Replacing side chains on a nanobody against a Eubacteriales cyclase

The starting design was a 122-residue nanobody (VHH), modelled against a largely helical surface of a cyclase from Eubacteriales. The target sequence may represent just one domain of that protein.

Target sequence: MINPAMIFKIKSSWERFTASHPKFPKFLQAAAANDVMREGTILEINITTPEGRELSTNLKLTTDDLQLIDDIKNMTR

Starting nanobody: QVQLVETGGGLVQAGGSLRLSCAASGNIDDFDFLGWYRQAPGKQRELVAAIIFRDPLYYADSVQGRFTISRDNAKNAVYLQMNSLTPEDTAVYFCNAMIVIPLDPDKPDDYWGQGTQVTVSS

Residues are numbered sequentially along each chain, without an antibody numbering scheme. All structures and changes in binding were computed, and none was checked by experiment.

The binder's CDR3 loop lay along a target helix, with Met98, Val100 and Ile101 together covering target Ile7, Phe8, Ile10, Lys11 and Trp14. Binder Pro102 and Leu103 also met that tryptophan, while binder Asp109 formed a salt bridge with target Lys11. CDR2 reached both ends of the target chain, including Ile2, Pro4 and Arg77. In each round, a script made one or more replacements in the best design so far, called the incumbent.

Round 1 combined D29Y, F53V and D109Q, and predicted binding was far weaker. Binder Asp29 had only grazed target Arg77, but Phe53 had rested against target Ile7 and Asp109 had supplied the salt bridge. The variant could not be placed reliably, and the loss could not be assigned to any one replacement.

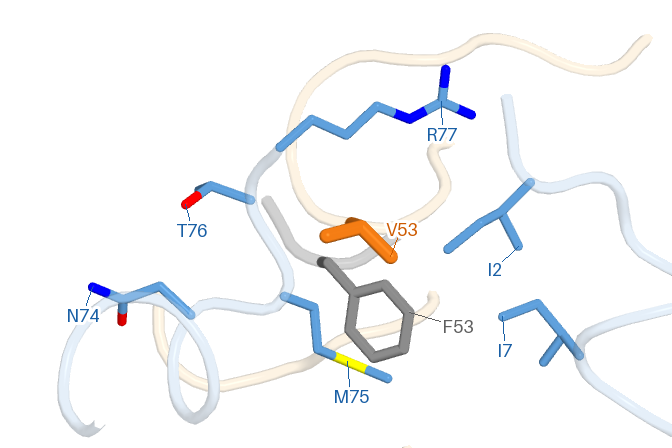
F53V near target Ile2, Ile7 and Asn74 to Arg77, with the old side chain gray, the new one orange and target residues blue. These views use one predicted model apiece and draw its polar contacts as dashes; only those that persist from model to model count as bonds in the text.

Round 2 tried V100I, which ranked about the same. The binder's valine had touched target Ile7, Ile10 and Lys11. Isoleucine, one carbon larger, kept Ile7 and Lys11 but lost Ile10, and binder Phe53 came away from target Ile7. The extra bulk brought no evident gain, so the starting design remained the incumbent.

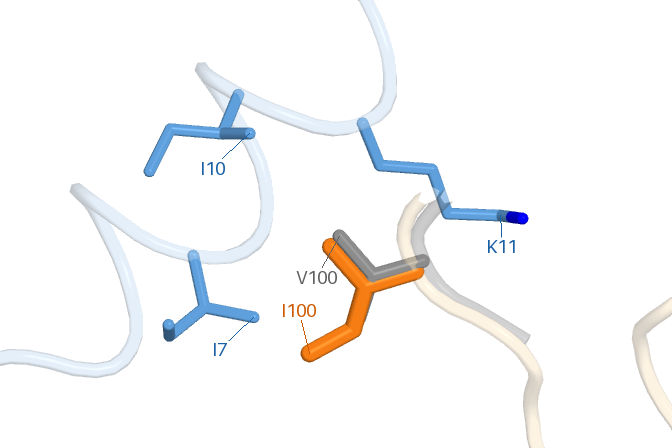
V100I beside target Ile7, Ile10 and Lys11.

In round 3, F53I, P102G and L103P were strongly disfavored by the calculation. Binder Pro102 had lain against target Trp14 and hydrogen-bonded to it through the backbone, Leu103 had touched target Trp14 and Leu28, and Phe53 had met target Ile7. No dependable binding geometry emerged. A flexible glycine followed by a restrictive proline may have reshaped CDR3, though the CDR2 replacement could also have contributed.

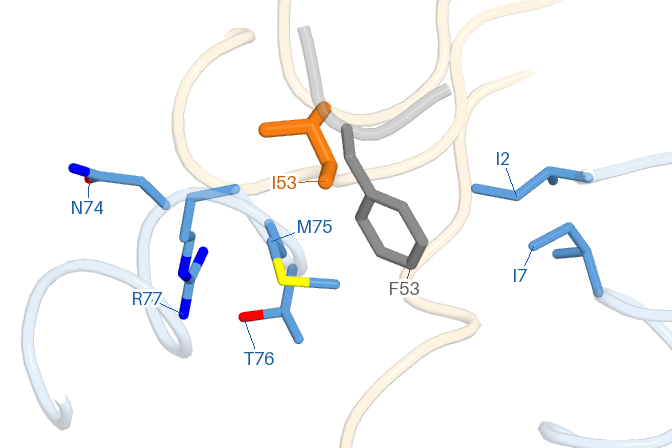
F53I laid onto the earlier design's pose, near target Ile2, Ile7 and Asn74 to Arg77.

Round 4 made the single replacement I101F, which was predicted to boost binding. Like the isoleucine before it, binder Phe101 contacted target Ile10 and Trp14. A broad aromatic ring plausibly covered this hydrophobic patch better than a branched chain. The gain came even though binder Val100 lost target Ile10 and binder Leu103 lost target Trp14. This variant became the incumbent.

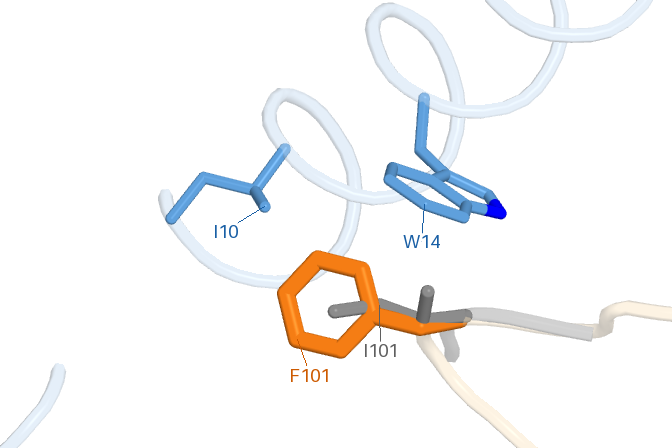
I101F beside target Ile10 and Trp14.

Round 5 introduced D109L and ranked far worse. Binder Asp109 had paired with target Lys11 while sitting close to the like charge of target Glu15. Leucine would remove that repulsion, but it offers neither charged neighbor a polar partner. This may explain why the variant found no convincing position on the target.

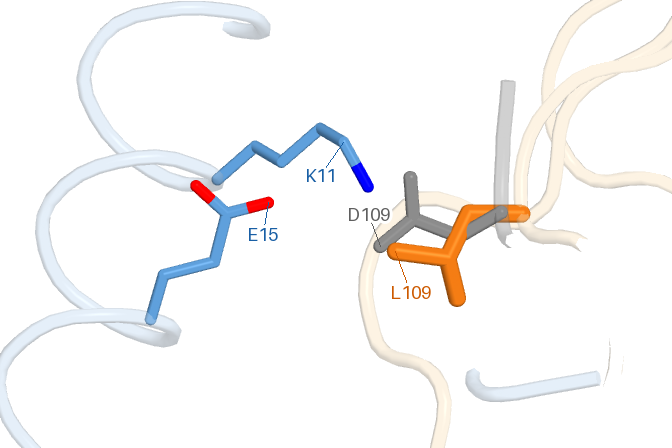
D109L with target Lys11 and Glu15.

Round 6 brought together I52V, L57F and I99T, a set predicted to be harmless but no improvement. Binder Val52 kept the contact with target Ile7, and Thr99 kept the backbone hydrogen bond to target Lys11. Binder Phe57 reached target Ile2 and Ile7, where leucine had made no consistent contact, while binder Val100 lost target Ile7. Gains and losses may have cancelled, and the incumbent stayed.

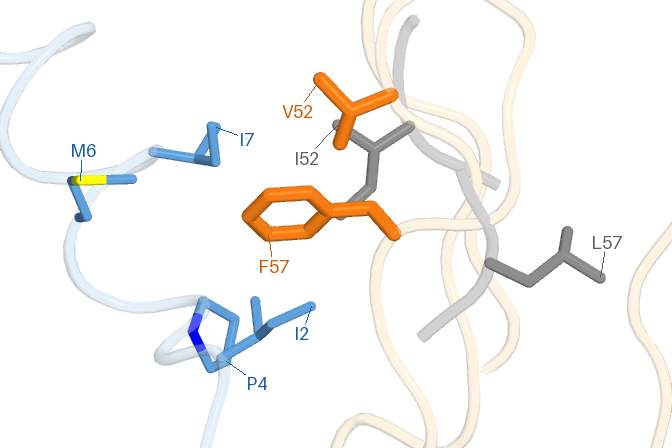
L57F and I52V near target Ile2, Pro4, Met6 and Ile7.

With Y58F, V100I and F101G in round 7, predicted binding was much weaker. Binder Tyr58 had touched target Pro4, Val100 had met target Ile7 and Lys11, and Phe101 had covered target Ile10 and Trp14. The new complex was too uncertain to interpret. Since V100I had been neutral earlier and Y58F removes only a hydroxyl, losing the whole side chain at 101 was the likeliest cause, although it was not tested alone.

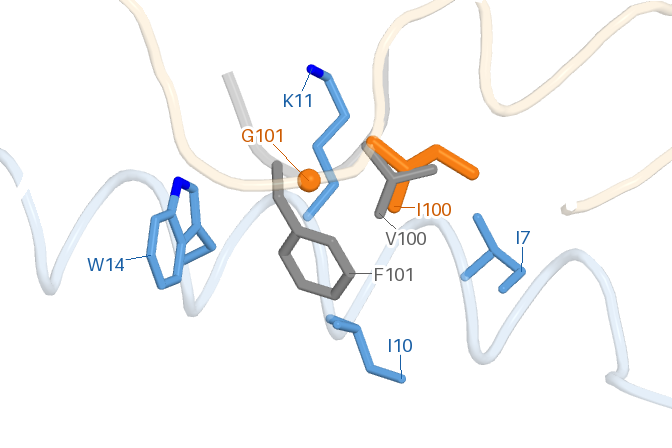
V100I and F101G laid onto the earlier design's pose, with target Ile7, Ile10, Lys11 and Trp14.

Round 8 tested F53S, R54D and M98Q, which were predicted to diminish binding. Binder Phe53 had touched target Ile7 and Thr76, and Arg54 had lain against target Arg77, but neither new residue held a lasting contact. Binder Gln98 only brushed target Phe8 and Lys11, where methionine had fitted closely. Binder Asp30 gained target Arg77, and Phe101 gained target Met75 and Thr76, apparently too little to offset the lost nonpolar packing.

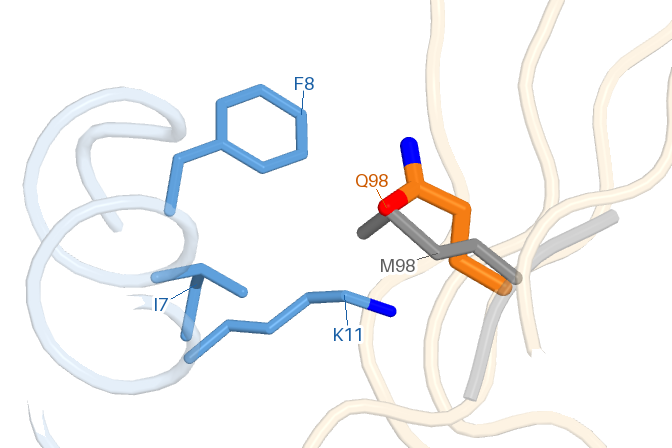
M98Q beside target Ile7, Phe8 and Lys11.

In round 9, L103Q was predicted to be very harmful. The incumbent's Leu103 had nestled among target Pro25, Leu28 and Gln29, whereas the glutamine variant had no trustworthy placement. The two side chains are not far apart in size, which suggests that a polar amide was poorly suited to this mostly nonpolar spot.

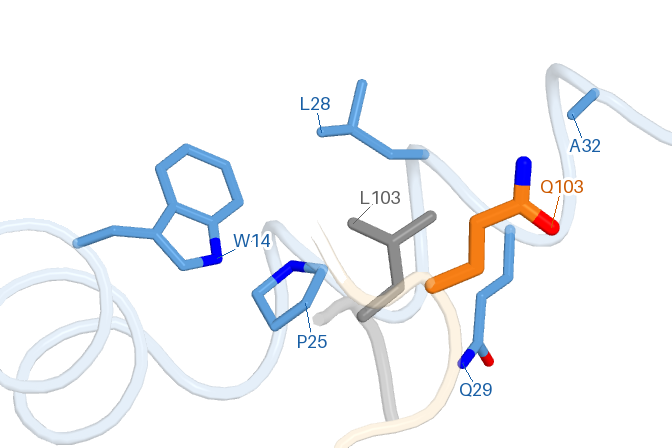
L103Q laid onto the earlier design's pose, near target Trp14, Pro25, Leu28 and Gln29.

Round 10 combined D32S, R54G and V100I, and the calculation favored the result. Binder Asp32 had skimmed target Thr76 and Arg77, whereas Ser32 hydrogen-bonded to the backbone of Arg77 through both its side chain and its own backbone. Binder Gly54 gave up contact with target Arg77, but also removed a positive charge from beside it. Binder Ile100 kept target Ile7 and lost Lys11. Elsewhere, binder Phe53 shifted from target Thr76 to Met75, and Leu57 settled against target Ile2 with a backbone hydrogen bond. Reduced repulsion and new hydrogen bonds could both have helped, and all three replacements were carried forward.

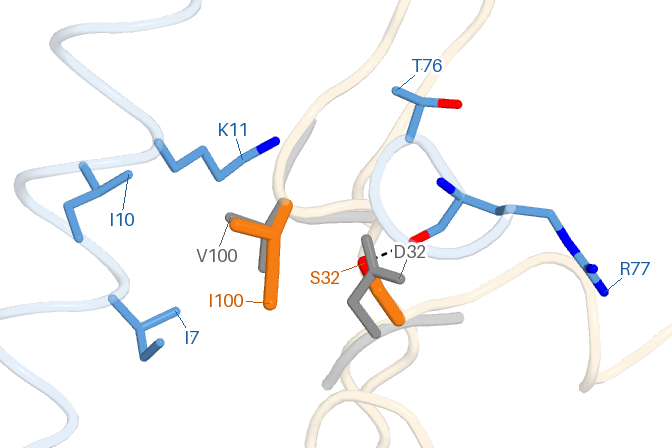
V100I and D32S with target Ile7, Ile10, Lys11, Thr76 and Arg77.

Round 11 tried L57M, F101W and L103F, which ranked far worse. Binder Leu57 had held target Ile2, Phe101 had sat among target Ile10, Trp14, Met75 and Thr76, and Leu103 had met target Pro25, Leu28, Gln29 and Thr76. The variant yielded no credible arrangement. Enlarging two nearby CDR3 side chains may have overcrowded the interface, but their effects could not be separated from that of L57M.

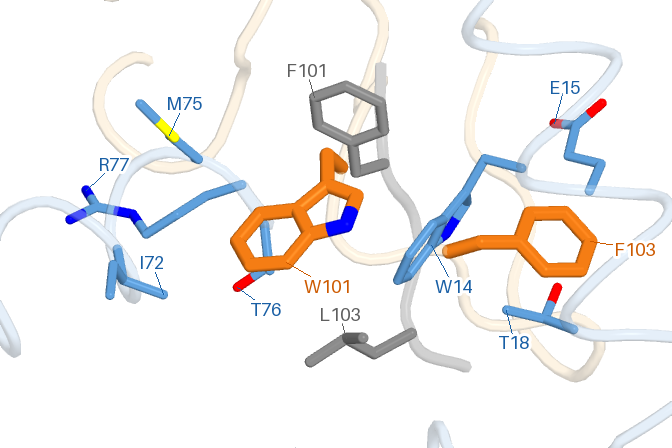
L103F and F101W laid onto the earlier design's pose, near target Trp14, Glu15, Thr18, Ile72 and Met75 to Arg77.

In round 12, I52F, Y58W and P102Y were predicted to diminish binding sharply. Binder Phe52 added target Ile2 and Pro4 to the existing Ile7 contact, and Tyr102 kept target Trp14 while adding Glu15. Binder Trp58 retained target Pro4 but lost Met1. Binder Leu57 also let go of target Ile2, and Ser32 lost its side-chain bond to target Arg77, although CDR3 gained contacts with target Lys11 and Arg77. The larger rings may have disturbed the fit at the target's N-terminus, a reminder that new contacts need not mean a better interface.

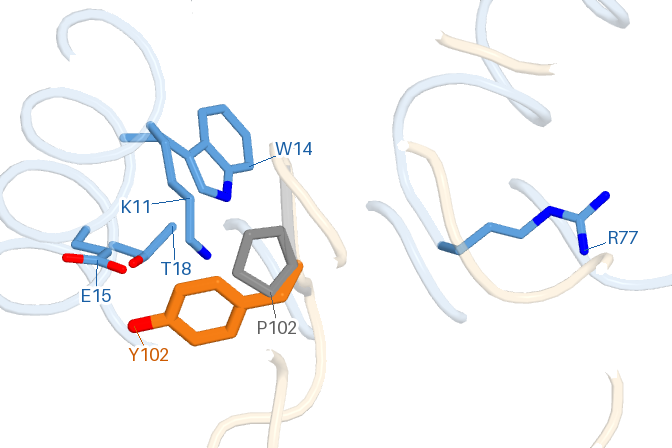
P102Y near target Lys11, Trp14, Glu15, Thr18 and Arg77.

Round 13 made Y58M, I99L and D109E, and predicted binding was weaker. Binder Met58 kept target Pro4 but lost Met1, while Leu99 preserved the contacts of isoleucine. Binder Glu109 had the same charge as aspartate, yet the longer side chain lost the salt bridge to target Lys11. Binder Pro102 shifted its packing from target Trp14 to Glu15, and hydrogen bonds from binder Ser32 to target Arg77 and binder Leu103 to target Gln29 disappeared. Any of these losses might have mattered.

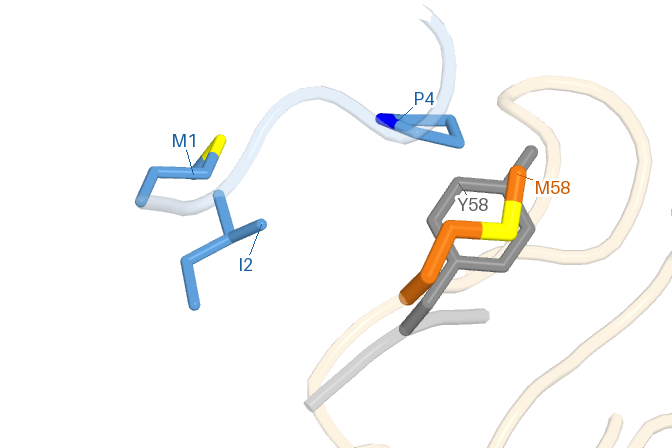
Y58M beside target Met1, Ile2 and Pro4.

L103Y, in round 14, was disfavored by the calculation. Binder Tyr103 kept target Leu28, Gln29 and Thr76 and formed hydrogen bonds with Thr76 and the Arg77 backbone. It lacked leucine's contact with target Pro25 and backbone bond to Gln29, and binder Ser32 lost its side-chain bond to target Arg77. The ring seemingly fitted this helical patch less well than leucine did.

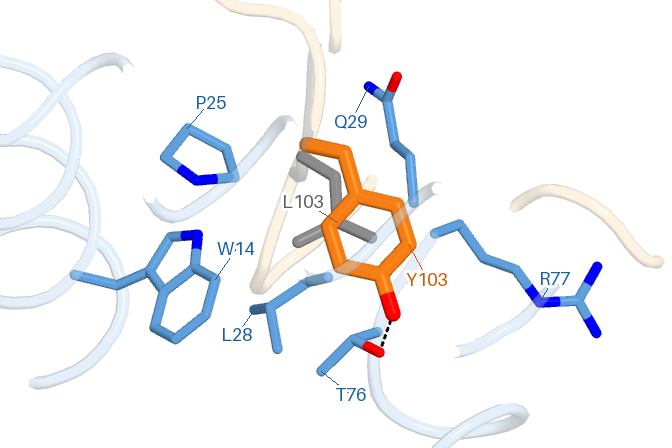
L103Y among target Trp14, Pro25, Leu28, Gln29, Thr76 and Arg77.

Round 15 tested F101Y, and it ranked far worse. Binder Phe101 had been surrounded by target Ile10, Trp14, Met75 and Thr76, and the tyrosine variant could not be positioned with any certainty. The only chemical difference was a hydroxyl, which probably lacked either room or a hydrogen-bond partner in that largely hydrophobic pocket.

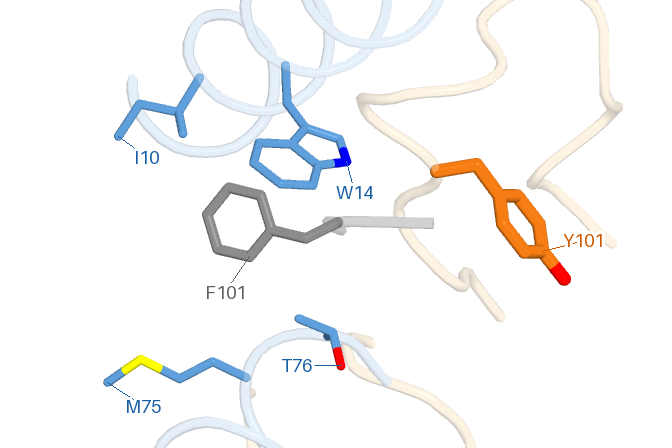
F101Y laid onto the earlier design's pose, with target Ile10, Trp14, Met75 and Thr76.

Round 16 combined P102R, P105L and D109S, which were predicted to be helpful. Binder Arg102 lost proline's packing against target Trp14 but kept the backbone hydrogen bond. Binder Leu105 reached target Thr18, Pro22 and Pro25, where proline had made no stable contact. Binder Ser109 exchanged the salt bridge for hydrogen bonds to both target Lys11 and Glu15, removing the like-charge pairing. Binder Ile52, Ile100 and Phe101 gained contacts with target Ile2, Lys11 and Arg77 respectively, while binder Ser32, Ile99 and Leu103 lost hydrogen bonds. Wider hydrophobic coverage and a neutral polar residue at 109 were both plausible contributors. The three replacements entered the incumbent together.

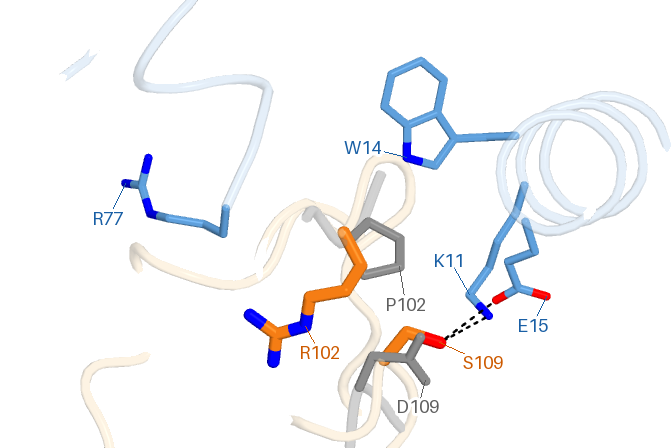
P102R and D109S near target Lys11, Trp14, Glu15 and Arg77.

Round 17 introduced F101K, and predicted binding was far weaker. Binder Phe101 had contacted target Ile10, Trp14 and Thr76 and shared a backbone hydrogen bond with target Arg77. No reliable complex was obtained with lysine, presumably because a flexible, charged chain was a poor substitute for a ring in nonpolar surroundings.

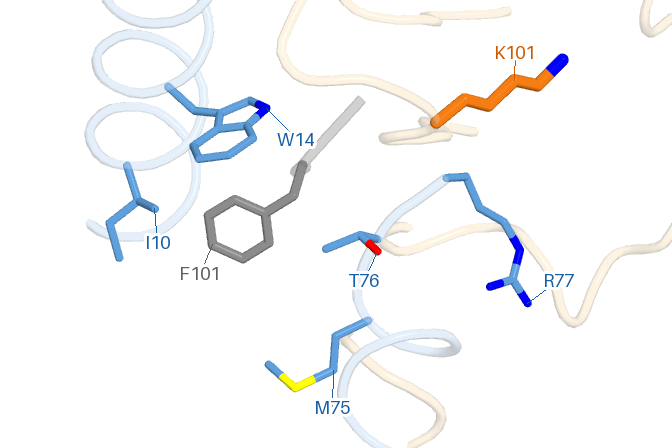
F101K laid onto the earlier design's pose, with target Ile10, Trp14 and Met75 to Arg77.

The best design overall was the one from round 16, carrying D32S, R54G, V100I, I101F, P102R, P105L and D109S. It ranked far better than the start, and its interface was predicted with moderate confidence.

Final nanobody: QVQLVETGGGLVQAGGSLRLSCAASGNIDDFSFLGWYRQAPGKQRELVAAIIFGDPLYYADSVQGRFTISRDNAKNAVYLQMNSLTPEDTAVYFCNAMIIFRLDLDKPSDYWGQGTQVTVSS

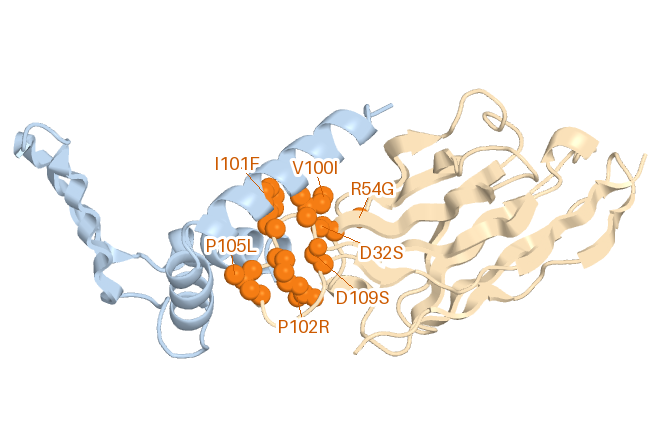
The whole final complex, with the target pale blue, the binder pale orange and side chains that differ from the start shown as orange spheres.

The predictions favored a binder whose CDR3 laid well-fitted hydrophobic side chains across the target's helices. The clearest preferences were phenylalanine at binder position 101, against target Ile10 and Trp14, and leucine at 103, against target Pro25 and Leu28. Binder position 109 appeared to need a short polar side chain, aspartate or serine, able to engage target Lys11.

Support was less direct for features tested only in combination. These included binder Leu105 near target Pro22, Met98 on target Phe8, Tyr58 at the target's N-terminus, and small, uncharged residues at binder positions 32 and 54, whose original side chains lay near target Arg77. The calculations argued against tyrosine or lysine at binder position 101, glutamine or tyrosine at 103, leucine at 109, and the introduction of several larger rings at once.